The starting design is a nanobody modelled against a putative restriction endonuclease domain-containing protein from Cyanophyceae. The structures and binding effects described here, however plausible, are computed rather than measured.

Target: MAPPLLVVKVVSPGAENHRRDYFEKRNQYEWRGIAEYWMLDPVVGQMTVLGLTPQGYSEAIFVGEAVVESPSFPDWSLTAEAMLALG

Starting design: QVQLVESGGGLVQAGGSLRLSCTASGRTLRRLTTAWFRQAPGKERDRVSAINLINGRTWYHDSVKGRFTISRDNAKNTVYLQMNSLKPEDTAVYYCAAIVLILGDDDIIEEYWGQGTQVTVSS

Structure prediction before any mutation:
């Protein structure tokens, strides 16, 4: 069995990029069965984690020093601010 | 694609020191974290130490604090575990594991494990 896929996107400013990343790509990845989709939004200063469930993606939002809760990587203490500094 | 290779294990007397190395190879563009785990026969695998490669923060299990030091050399894609004042209870297979960001058509995060290196501490 292949390991679960986790896709990460750094969200660019602008309405077109927002629609693509938060709607088009979200829907595409959900349809493809991608286990997790992480959106890093440095403008807003937040990180959105989408985890696939039988009912579709479930959403959690992390900011600042909050530890990101990932179903795929439960043992790793990554914080939203550390992830947002990638780049 | 991505491989983690541990080295530096061996047999050592109690009170001695070893330095383990974990080198990443392949087309990994950024490691996000690296951790050392250990597993003694018949025991569960335990997290020993970790380093966040984004911000440099470190973590140590209480049983190794003050004796083990995790560090990095980003130019060599290597994370080290310096183990001092070794005790027989430190005997285990030591594994490095990493969360990595892989760039491609979609950027992905994956977890990789090394094959392990034996550390044996005799009394």
């Amino acid at each position: 069995m292949a390991p679960p896929l986790l896709v990460v996107k750094v969200v660019s400013p602008g309405a077109e990029n927002h629609r693509r990343d938060y709607f088009e790509k979200r829907n595409q990845y959900e349809w493809r069965g991608i286990a997790e989709y992480w959106m890093l939004d440095p403008v807003v200063g937040q990180m959105t984690v989408l985890g696939l469930t039988p009912q579709g993606y479930s959403e959690a939002i992390f900011v600042g020093e909050a530890v990101v809760e990932s179903p795929s990587f439960p043992d790793w203490s990554l914080t939203a601010e550390a992830m947002l500094a990638l780049g | 694609q991505v491989q983690l290779v541990e080295s530096g294990g061996g047999l050592v007397q109690a009170g001695g020191s070893l330095r383990l190395s974990c080198t990443a190879s392949g087309r990994t563009l950024r490691r996000l974290t690296t951790a050392w785990f250990r597993q003694a026969p018949g025991k569960e695998r335990d997290r020993v130490s970790a380093i966040n490669l984004i911000n440099g923060r470190t973590w140590y299990h209480d049983s190794v604090k003050g004796r083990f030091t995790i560090s990095r050399d980003n130019a060599k894609n290597t994370v080290y575990l310096q183990m001092n004042s070794l005790k027989p209870e430190d005997t285990a297979v030591y594994y490095c594991a990493a969360i990595v960001l892989i760039l491609g058509d979609d950027d992905i995060i994956e977890e990789y494990w090394g094959q392990g290196t034996q550390v044996t501490v005799s009394s």

Numbering is sequential along each chain, not by an antibody scheme. The binder's CDR3 runs along a target strand, with Asp107 and Ile109 hydrogen-bonding, backbone to backbone, to target Val8 and Leu6. Binder Thr33, Ala35, Ala97, Ile99 and Glu111 surround Trp76 in a target loop. Binder Arg30, Leu32 and Ile54 rest on the target helix bearing Ala82, Met83 and Leu86.

## Candidate 1: D106N, E110L

In CDR3, Asp106 forms salt bridges with target Lys9 and Arg32, contacts Val7 and hydrogen-bonds to Tyr29. Glu110 has no steady partner. With these changes, the binder is predicted to bind far more loosely. No reliable pose emerges. Losing the acid that faces two positive charges is a plausible cause, though E110L may contribute.

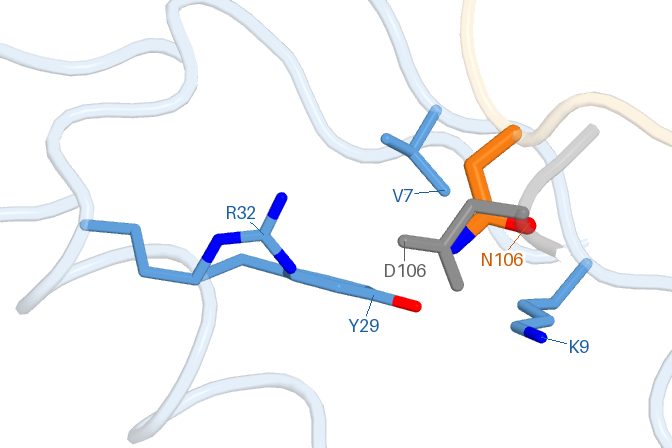
D106N overlaid on the earlier pose, with the old side chain gray, the new one orange, and target Val7, Lys9, Tyr29 and Arg32 blue. Dashes in these pictures mark polar contacts in a single prediction; some don't hold up in repeat predictions, and the text doesn't count them.

## Candidate 2: I54F, E110A

Ile54 in CDR2 leans on target Ala82 and Leu86, while Glu110 makes no lasting contact. The predicted outcome is a loss of binding. The placement is uncertain, so it is only a guess that phenylalanine is too bulky against the helix.

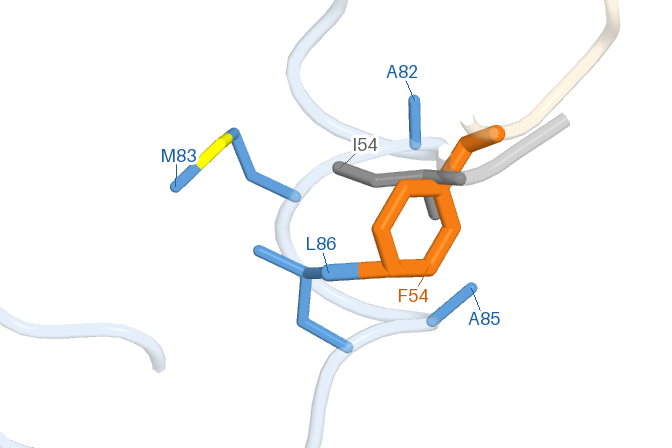
I54F beside target Ala82, Met83 and Leu86.

## Candidate 3: I109F, E111W

Ile109 nestles among target Leu6, Val8, Trp38 and Phe73. Glu111 lies against target Phe73 and hydrogen-bonds to Trp76. Modelling suggests that the binder loses much of its affinity. The complex has no dependable pose. Two large rings may crowd this patch, and tryptophan cannot accept a hydrogen bond as glutamate does.

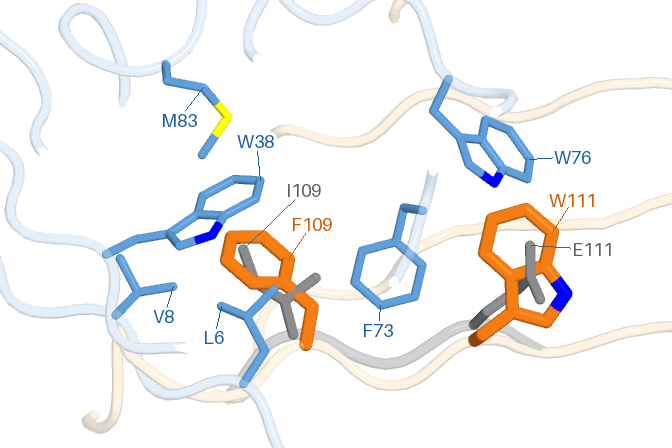
I109F and E111W overlaid on the earlier pose, near target Leu6, Trp38, Phe73 and Trp76.

## Candidate 4: T33A, D106E, I108V

Thr33 in CDR1 touches target Trp76 and Leu78, Asp106 pairs with target Lys9 and Arg32, and Ile108 contacts target Leu6. On this prediction, the changes make binding stronger, and this becomes the running best.

Ala33 keeps target Trp76, while binder Ile99 picks up Leu78. Glu106 retains target Tyr29 and the Arg32 salt bridge, but not Lys9. Val108 meets target Pro4 and Val7. Smaller side chains may let the surfaces settle together, but no single change can be credited.

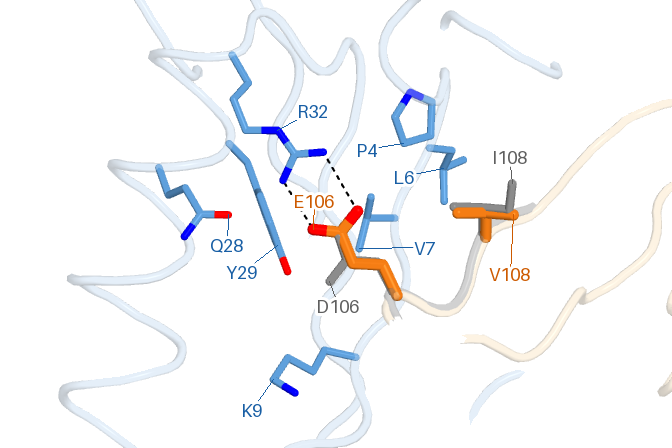
D106E and I108V with target Pro4, Val7, Lys9, Tyr29 and Arg32.

## Candidate 5: A97K, I99V

In CDR3, Ala97 sits against target Trp76, and Ile99 spans Phe73, Trp76 and Leu78. The changed binder is expected to bind more loosely. Lys97 trades target Trp76 for a salt bridge to Asp75, Val99 reaches only Trp76, and binder Glu111 stops packing against that ring. The new charge pair apparently cannot repay the lost nonpolar contact.

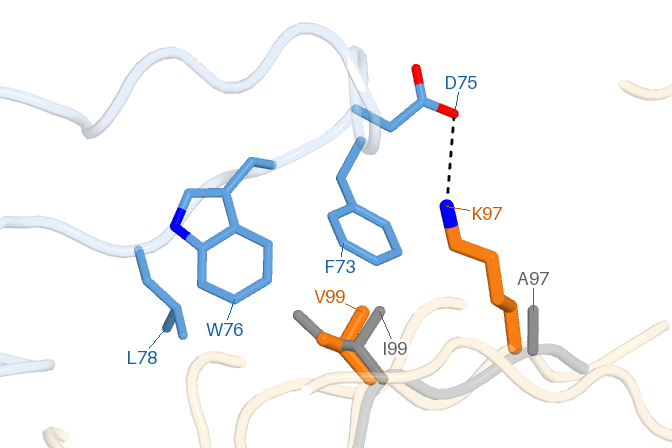
I99V and A97K with target Phe73, Asp75, Trp76 and Leu78.

## Candidate 6: I99L, I109L

Ile99 covers target Phe73, Trp76 and Leu78, and Ile109 contacts target Leu6, Val8, Trp38 and Phe73. The computed outcome is a gain in binding, and both changes are carried forward.

Leu99 keeps the same partners. Leu109 keeps its backbone bond but gives up target Val8, which binder Leu101 now covers. Leucine branches farther from the backbone and may fit better here, even though binder Glu111 now lies near the like-charged target Asp75.

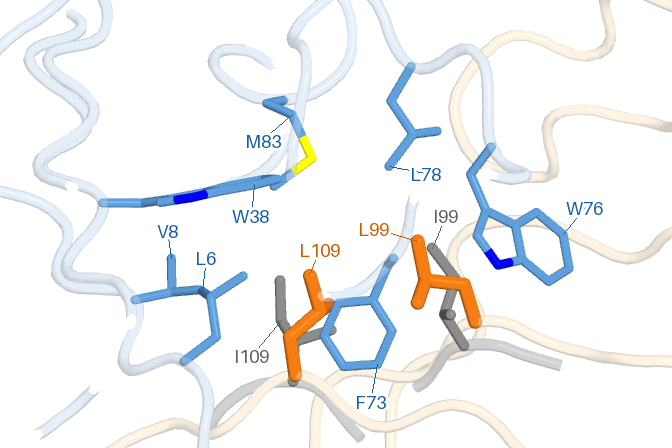
I109L and I99L among target Leu6, Val8, Trp38, Phe73, Trp76 and Leu78.

## Candidate 7: L32V, L99V, L109I

Binder Leu32 rests on target Met83 and Leu86, Leu99 on Phe73, Trp76 and Leu78, and Leu109 on Leu6, Trp38 and Phe73. Modelling suggests that affinity falls. Val32 contacts only target Leu78, and Val99 only Trp76. Ile109 regains target Val8 as binder Leu101 loses it. The valines are probably too short to span their patches.

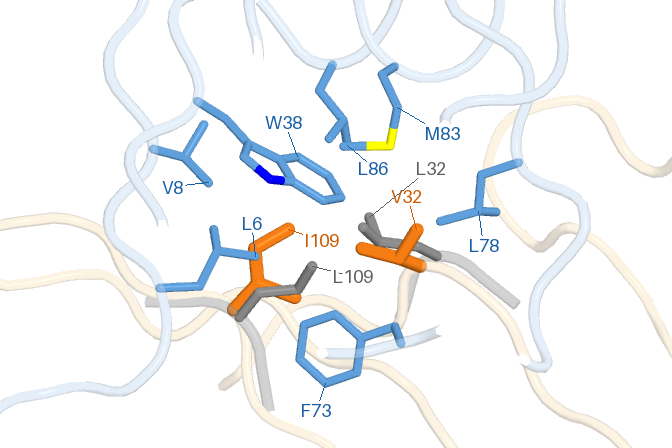
L109I and L32V with target Leu6, Val8, Leu78, Met83 and Leu86.

## Candidate 8: T34M, N52S

Thr34 in CDR1 grazes target Trp76, and Asn52 in CDR2 brushes Leu78 and Ala82. On this prediction, binding is essentially no different, and neither change is kept. Met34 remains marginal and Ser52 has no steady partner, which may explain the lack of effect, although binder Arg47 gains a hydrogen bond to target Ser77.

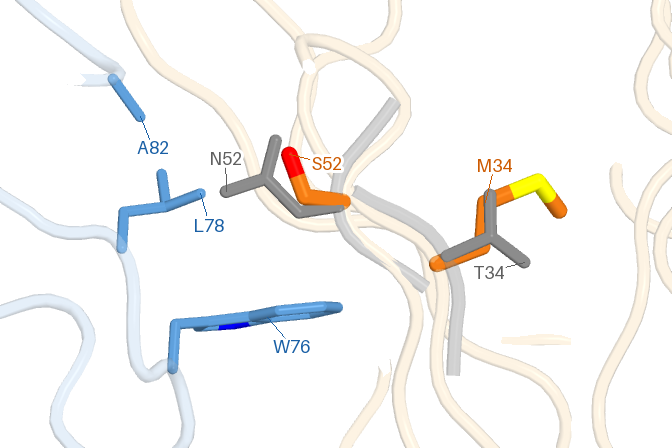
N52S and T34M near target Trp76, Leu78 and Ala82.

## Candidate 9: T34M, D107I, E110R

Thr34 and Glu110 only skim target Trp76 and Phe73, respectively, and Asp107 holds target Val8 through its backbone. The changed binder is predicted to bind more tightly and becomes the running best.

Ile107 keeps the backbone bond and adds side-chain contact with target Val8, while Met34 and Arg110 stay peripheral. Binder Glu106 gains target Val7 but loses a hydrogen bond to Tyr29. Replacing an acid beside a nonpolar residue plausibly helps, though that change is not isolated.

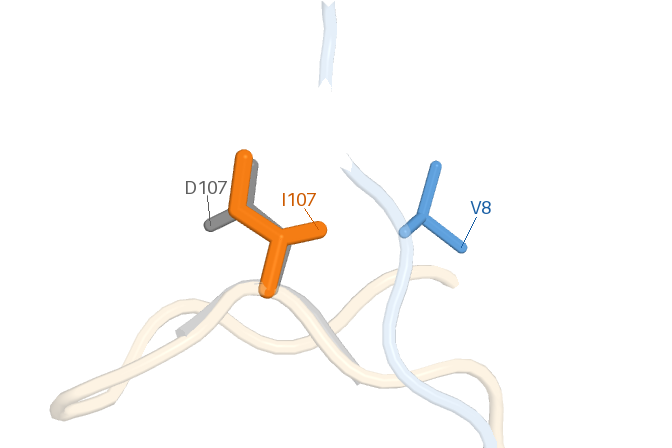
D107I beside target Val8.

## Candidate 10: L32G, A33H

Leu32 now touches target Leu78, Met83 and Leu86, and Ala33 touches Trp76. The expected outcome is a large loss of binding. Gly32 scarcely reaches target Leu86, and His33 leaves Trp76 for Leu78, Ala82 and Leu86. Binder Arg30 and Ile54 each lose a helix contact. Removing the leucine while adding a ring next door seems to unsettle the fit.

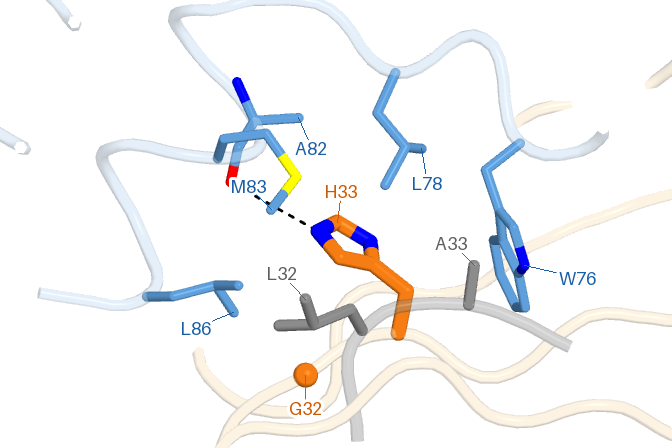
A33H and L32G with target Trp76, Leu78, Ala82, Met83 and Leu86.

## Candidate 11: L32K, A97D, E106W

Leu32 lies on the target helix, Ala97 on target Trp76, and Glu106 pairs with target Arg32. Modelling suggests a steep drop in affinity, with no trustworthy pose. Two charges land on nonpolar surfaces and a salt-bridging acid disappears, any of which could be responsible.

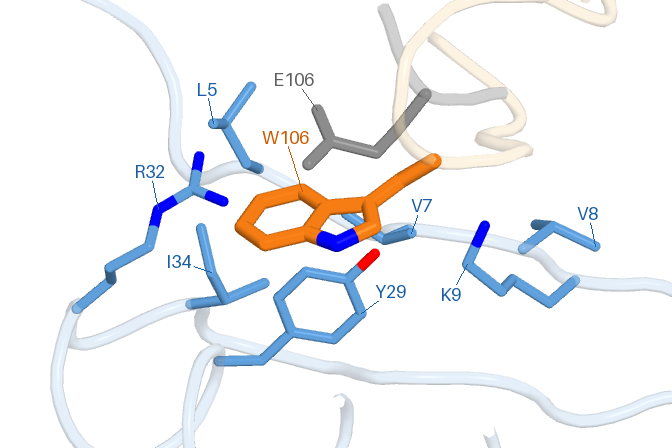
E106W overlaid on the earlier pose, near target Val7, Lys9, Tyr29 and Arg32.

## Candidate 12: N52S, N55D

In CDR2, both asparagines lightly touch target Ala82, and Asn52 also brushes Leu78. On this prediction, the changes make binding stronger, and both join the running best.

Ser52 and Asp55 remain at the fringe, while binder Arg47 and Glu111 gain packing against target Asp75 and Trp76, respectively. The changed residues' own contacts do not explain the gain. N52S appeared earlier in a neutral pair, which hints at Asp55, but the background differs.

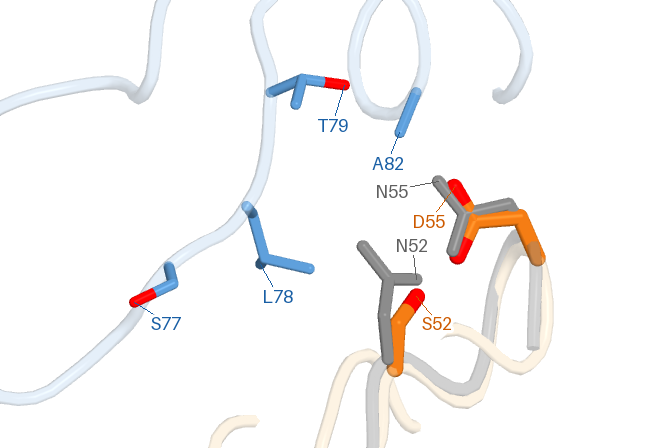
N52S and N55D near target Ser77, Leu78, Thr79 and Ala82.

## Candidate 13: A98L, I107M, R110F

In CDR3, Ala98 and Arg110 graze target Trp76 and Leu5, respectively, and Ile107 bonds to the backbone of target Val8. The changed binder is predicted to bind far more loosely. Met107 keeps that bond and lies against Val8, while Leu98 and Phe110 hardly meet the target. The contacts leave the loss unexplained, though the loop's own shape may suffer.

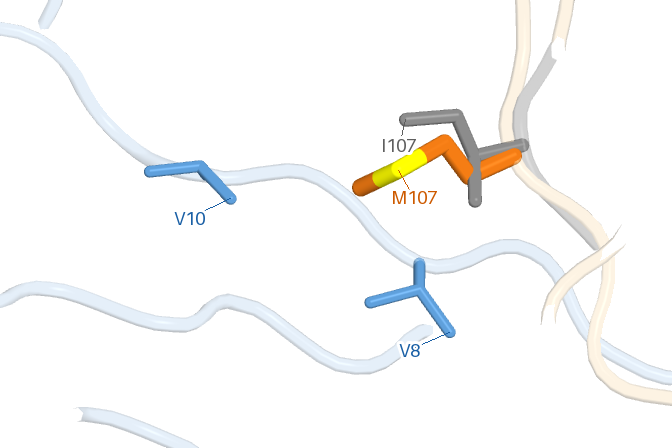
I107M with target Val8 and Val10.

## Candidate 14: L32F, S52D, L109I

Leu32 contacts target Leu78, Met83 and Leu86, Ser52 skims Leu78, and Leu109 sits among Leu6, Trp38 and Phe73. The computed outcome is a large loss of binding. Phe32 keeps the same partners and Asp52 stays marginal. Ile109 again takes target Val8 from binder Leu101, and binder Glu111 loses packing on target Trp76. The repeated shift suggests that leucine suits position 109 better, though all three changes may contribute.

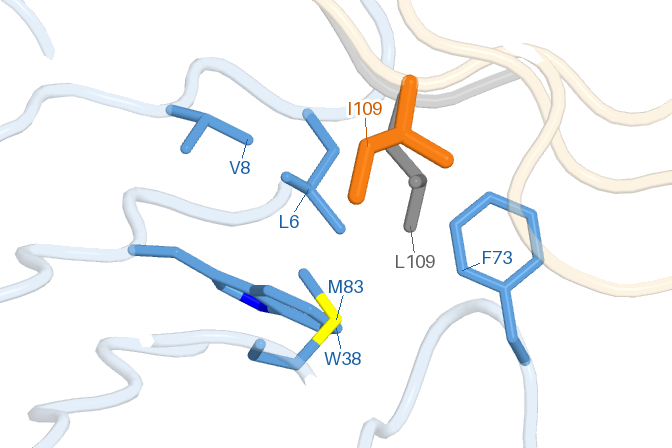
L109I among target Leu6, Val8, Trp38 and Phe73.

## Candidate 15: L99W, L101R, I107T

Leu99 touches target Phe73 and Trp76, while Leu101 and Ile107 both meet target Val8, the latter through its backbone. Modelling suggests that much of the affinity is lost. No convincing pose forms. Tryptophan may be too large at 99, and arginine and threonine make the surroundings of target Val8 more polar.

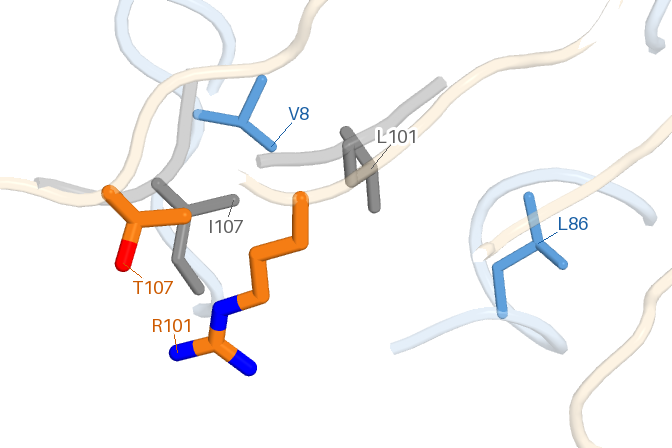
I107T and L101R with target Val8 and Leu86.

## Candidate 16: D55Y, E111M

Asp55 brushes target Ala82. Glu111 contacts target Phe73 and hydrogen-bonds to Trp76, close to Asp75. On this prediction, binding becomes much weaker, and the pose is unresolved. Methionine removes the like-charge pairing but also the carboxylate's hydrogen bond, which may matter more. The tyrosine's share is unknown.

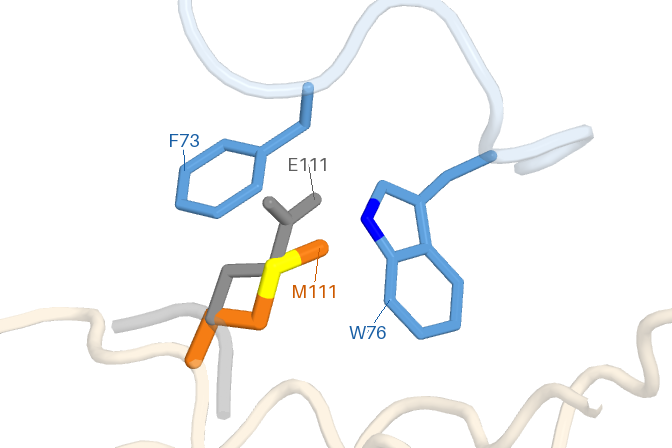
E111M beside target Phe73 and Trp76.

## Candidate 17: E106Q, R110Y

Glu106 contacts target Val7 and Tyr29 and forms a salt bridge with Arg32, while Arg110 grazes target Leu5. The changed binder is expected to bind far more loosely. Gln106 hydrogen-bonds to target Tyr29 but loses the salt bridge, Tyr110 meets target Pro3, and binder Leu32 loses target Leu86. Every candidate without an acid at 106 fares badly, so the charge probably matters, though each carries other changes.

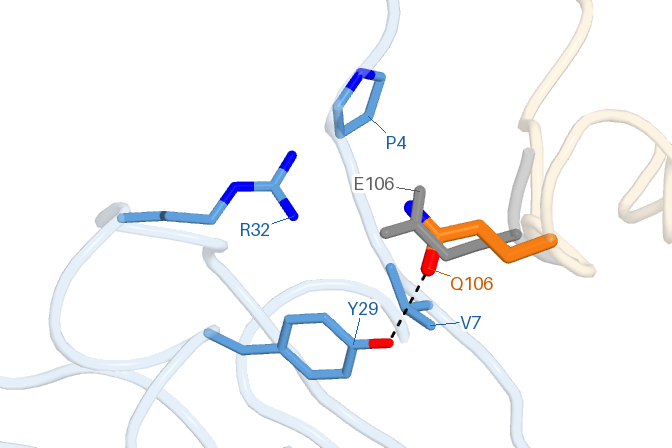
E106Q with target Pro4, Val7, Tyr29 and Arg32.

## The final design

Candidate 12 is the overall best, with a confidently modelled interface and far stronger predicted binding than the start. It carries T33A, T34M, N52S, N55D, I99L, D106E, D107I, I108V, I109L and E110R.

Final design: QVQLVESGGGLVQAGGSLRLSCTASGRTLRRLAMAWFRQAPGKERDRVSAISLIDGRTWYHDSVKGRFTISRDNAKNTVYLQMNSLKPEDTAVYYCAALVLILGDEIVLREYWGQGTQVTVSS

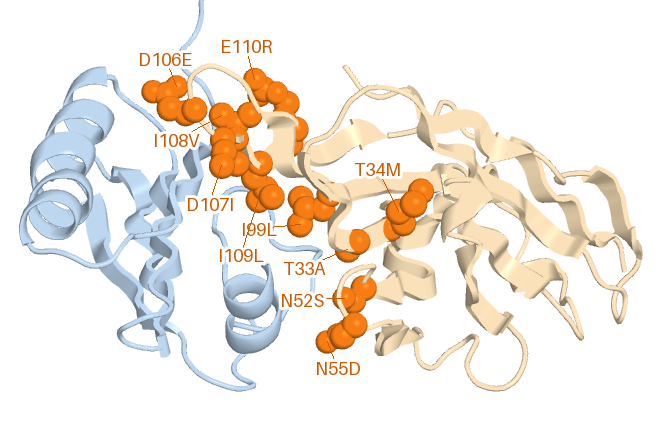
The final complex, with the target pale blue, the binder pale orange and side chains that differ from the start as orange spheres.

## What this target wants

The predictions favor a CDR3 that pairs with the target strand through the backbone at binder positions 107 and 109, with aliphatic side chains at 101 and 107 to 109, and an acid at 106 facing target Arg32. Around target Phe73 and Trp76, they favor leucine at binder 99 and 109, small residues at 33 and 97, and a hydrogen-bonding glutamate at 111. Binder Leu32 and Ile54 cover the target helix, and framework Arg47 hydrogen-bonds to the target loop.

The predictions disfavor neutralizing binder position 106, shortening 32 or 99, putting charges at 32, 97 or 101, and placing aromatic rings where aliphatic side chains already fit. Candidates with nonpolar or aromatic residues at 110 also lose, for unclear reasons. Because every candidate combines changes, these preferences are inferences from patterns.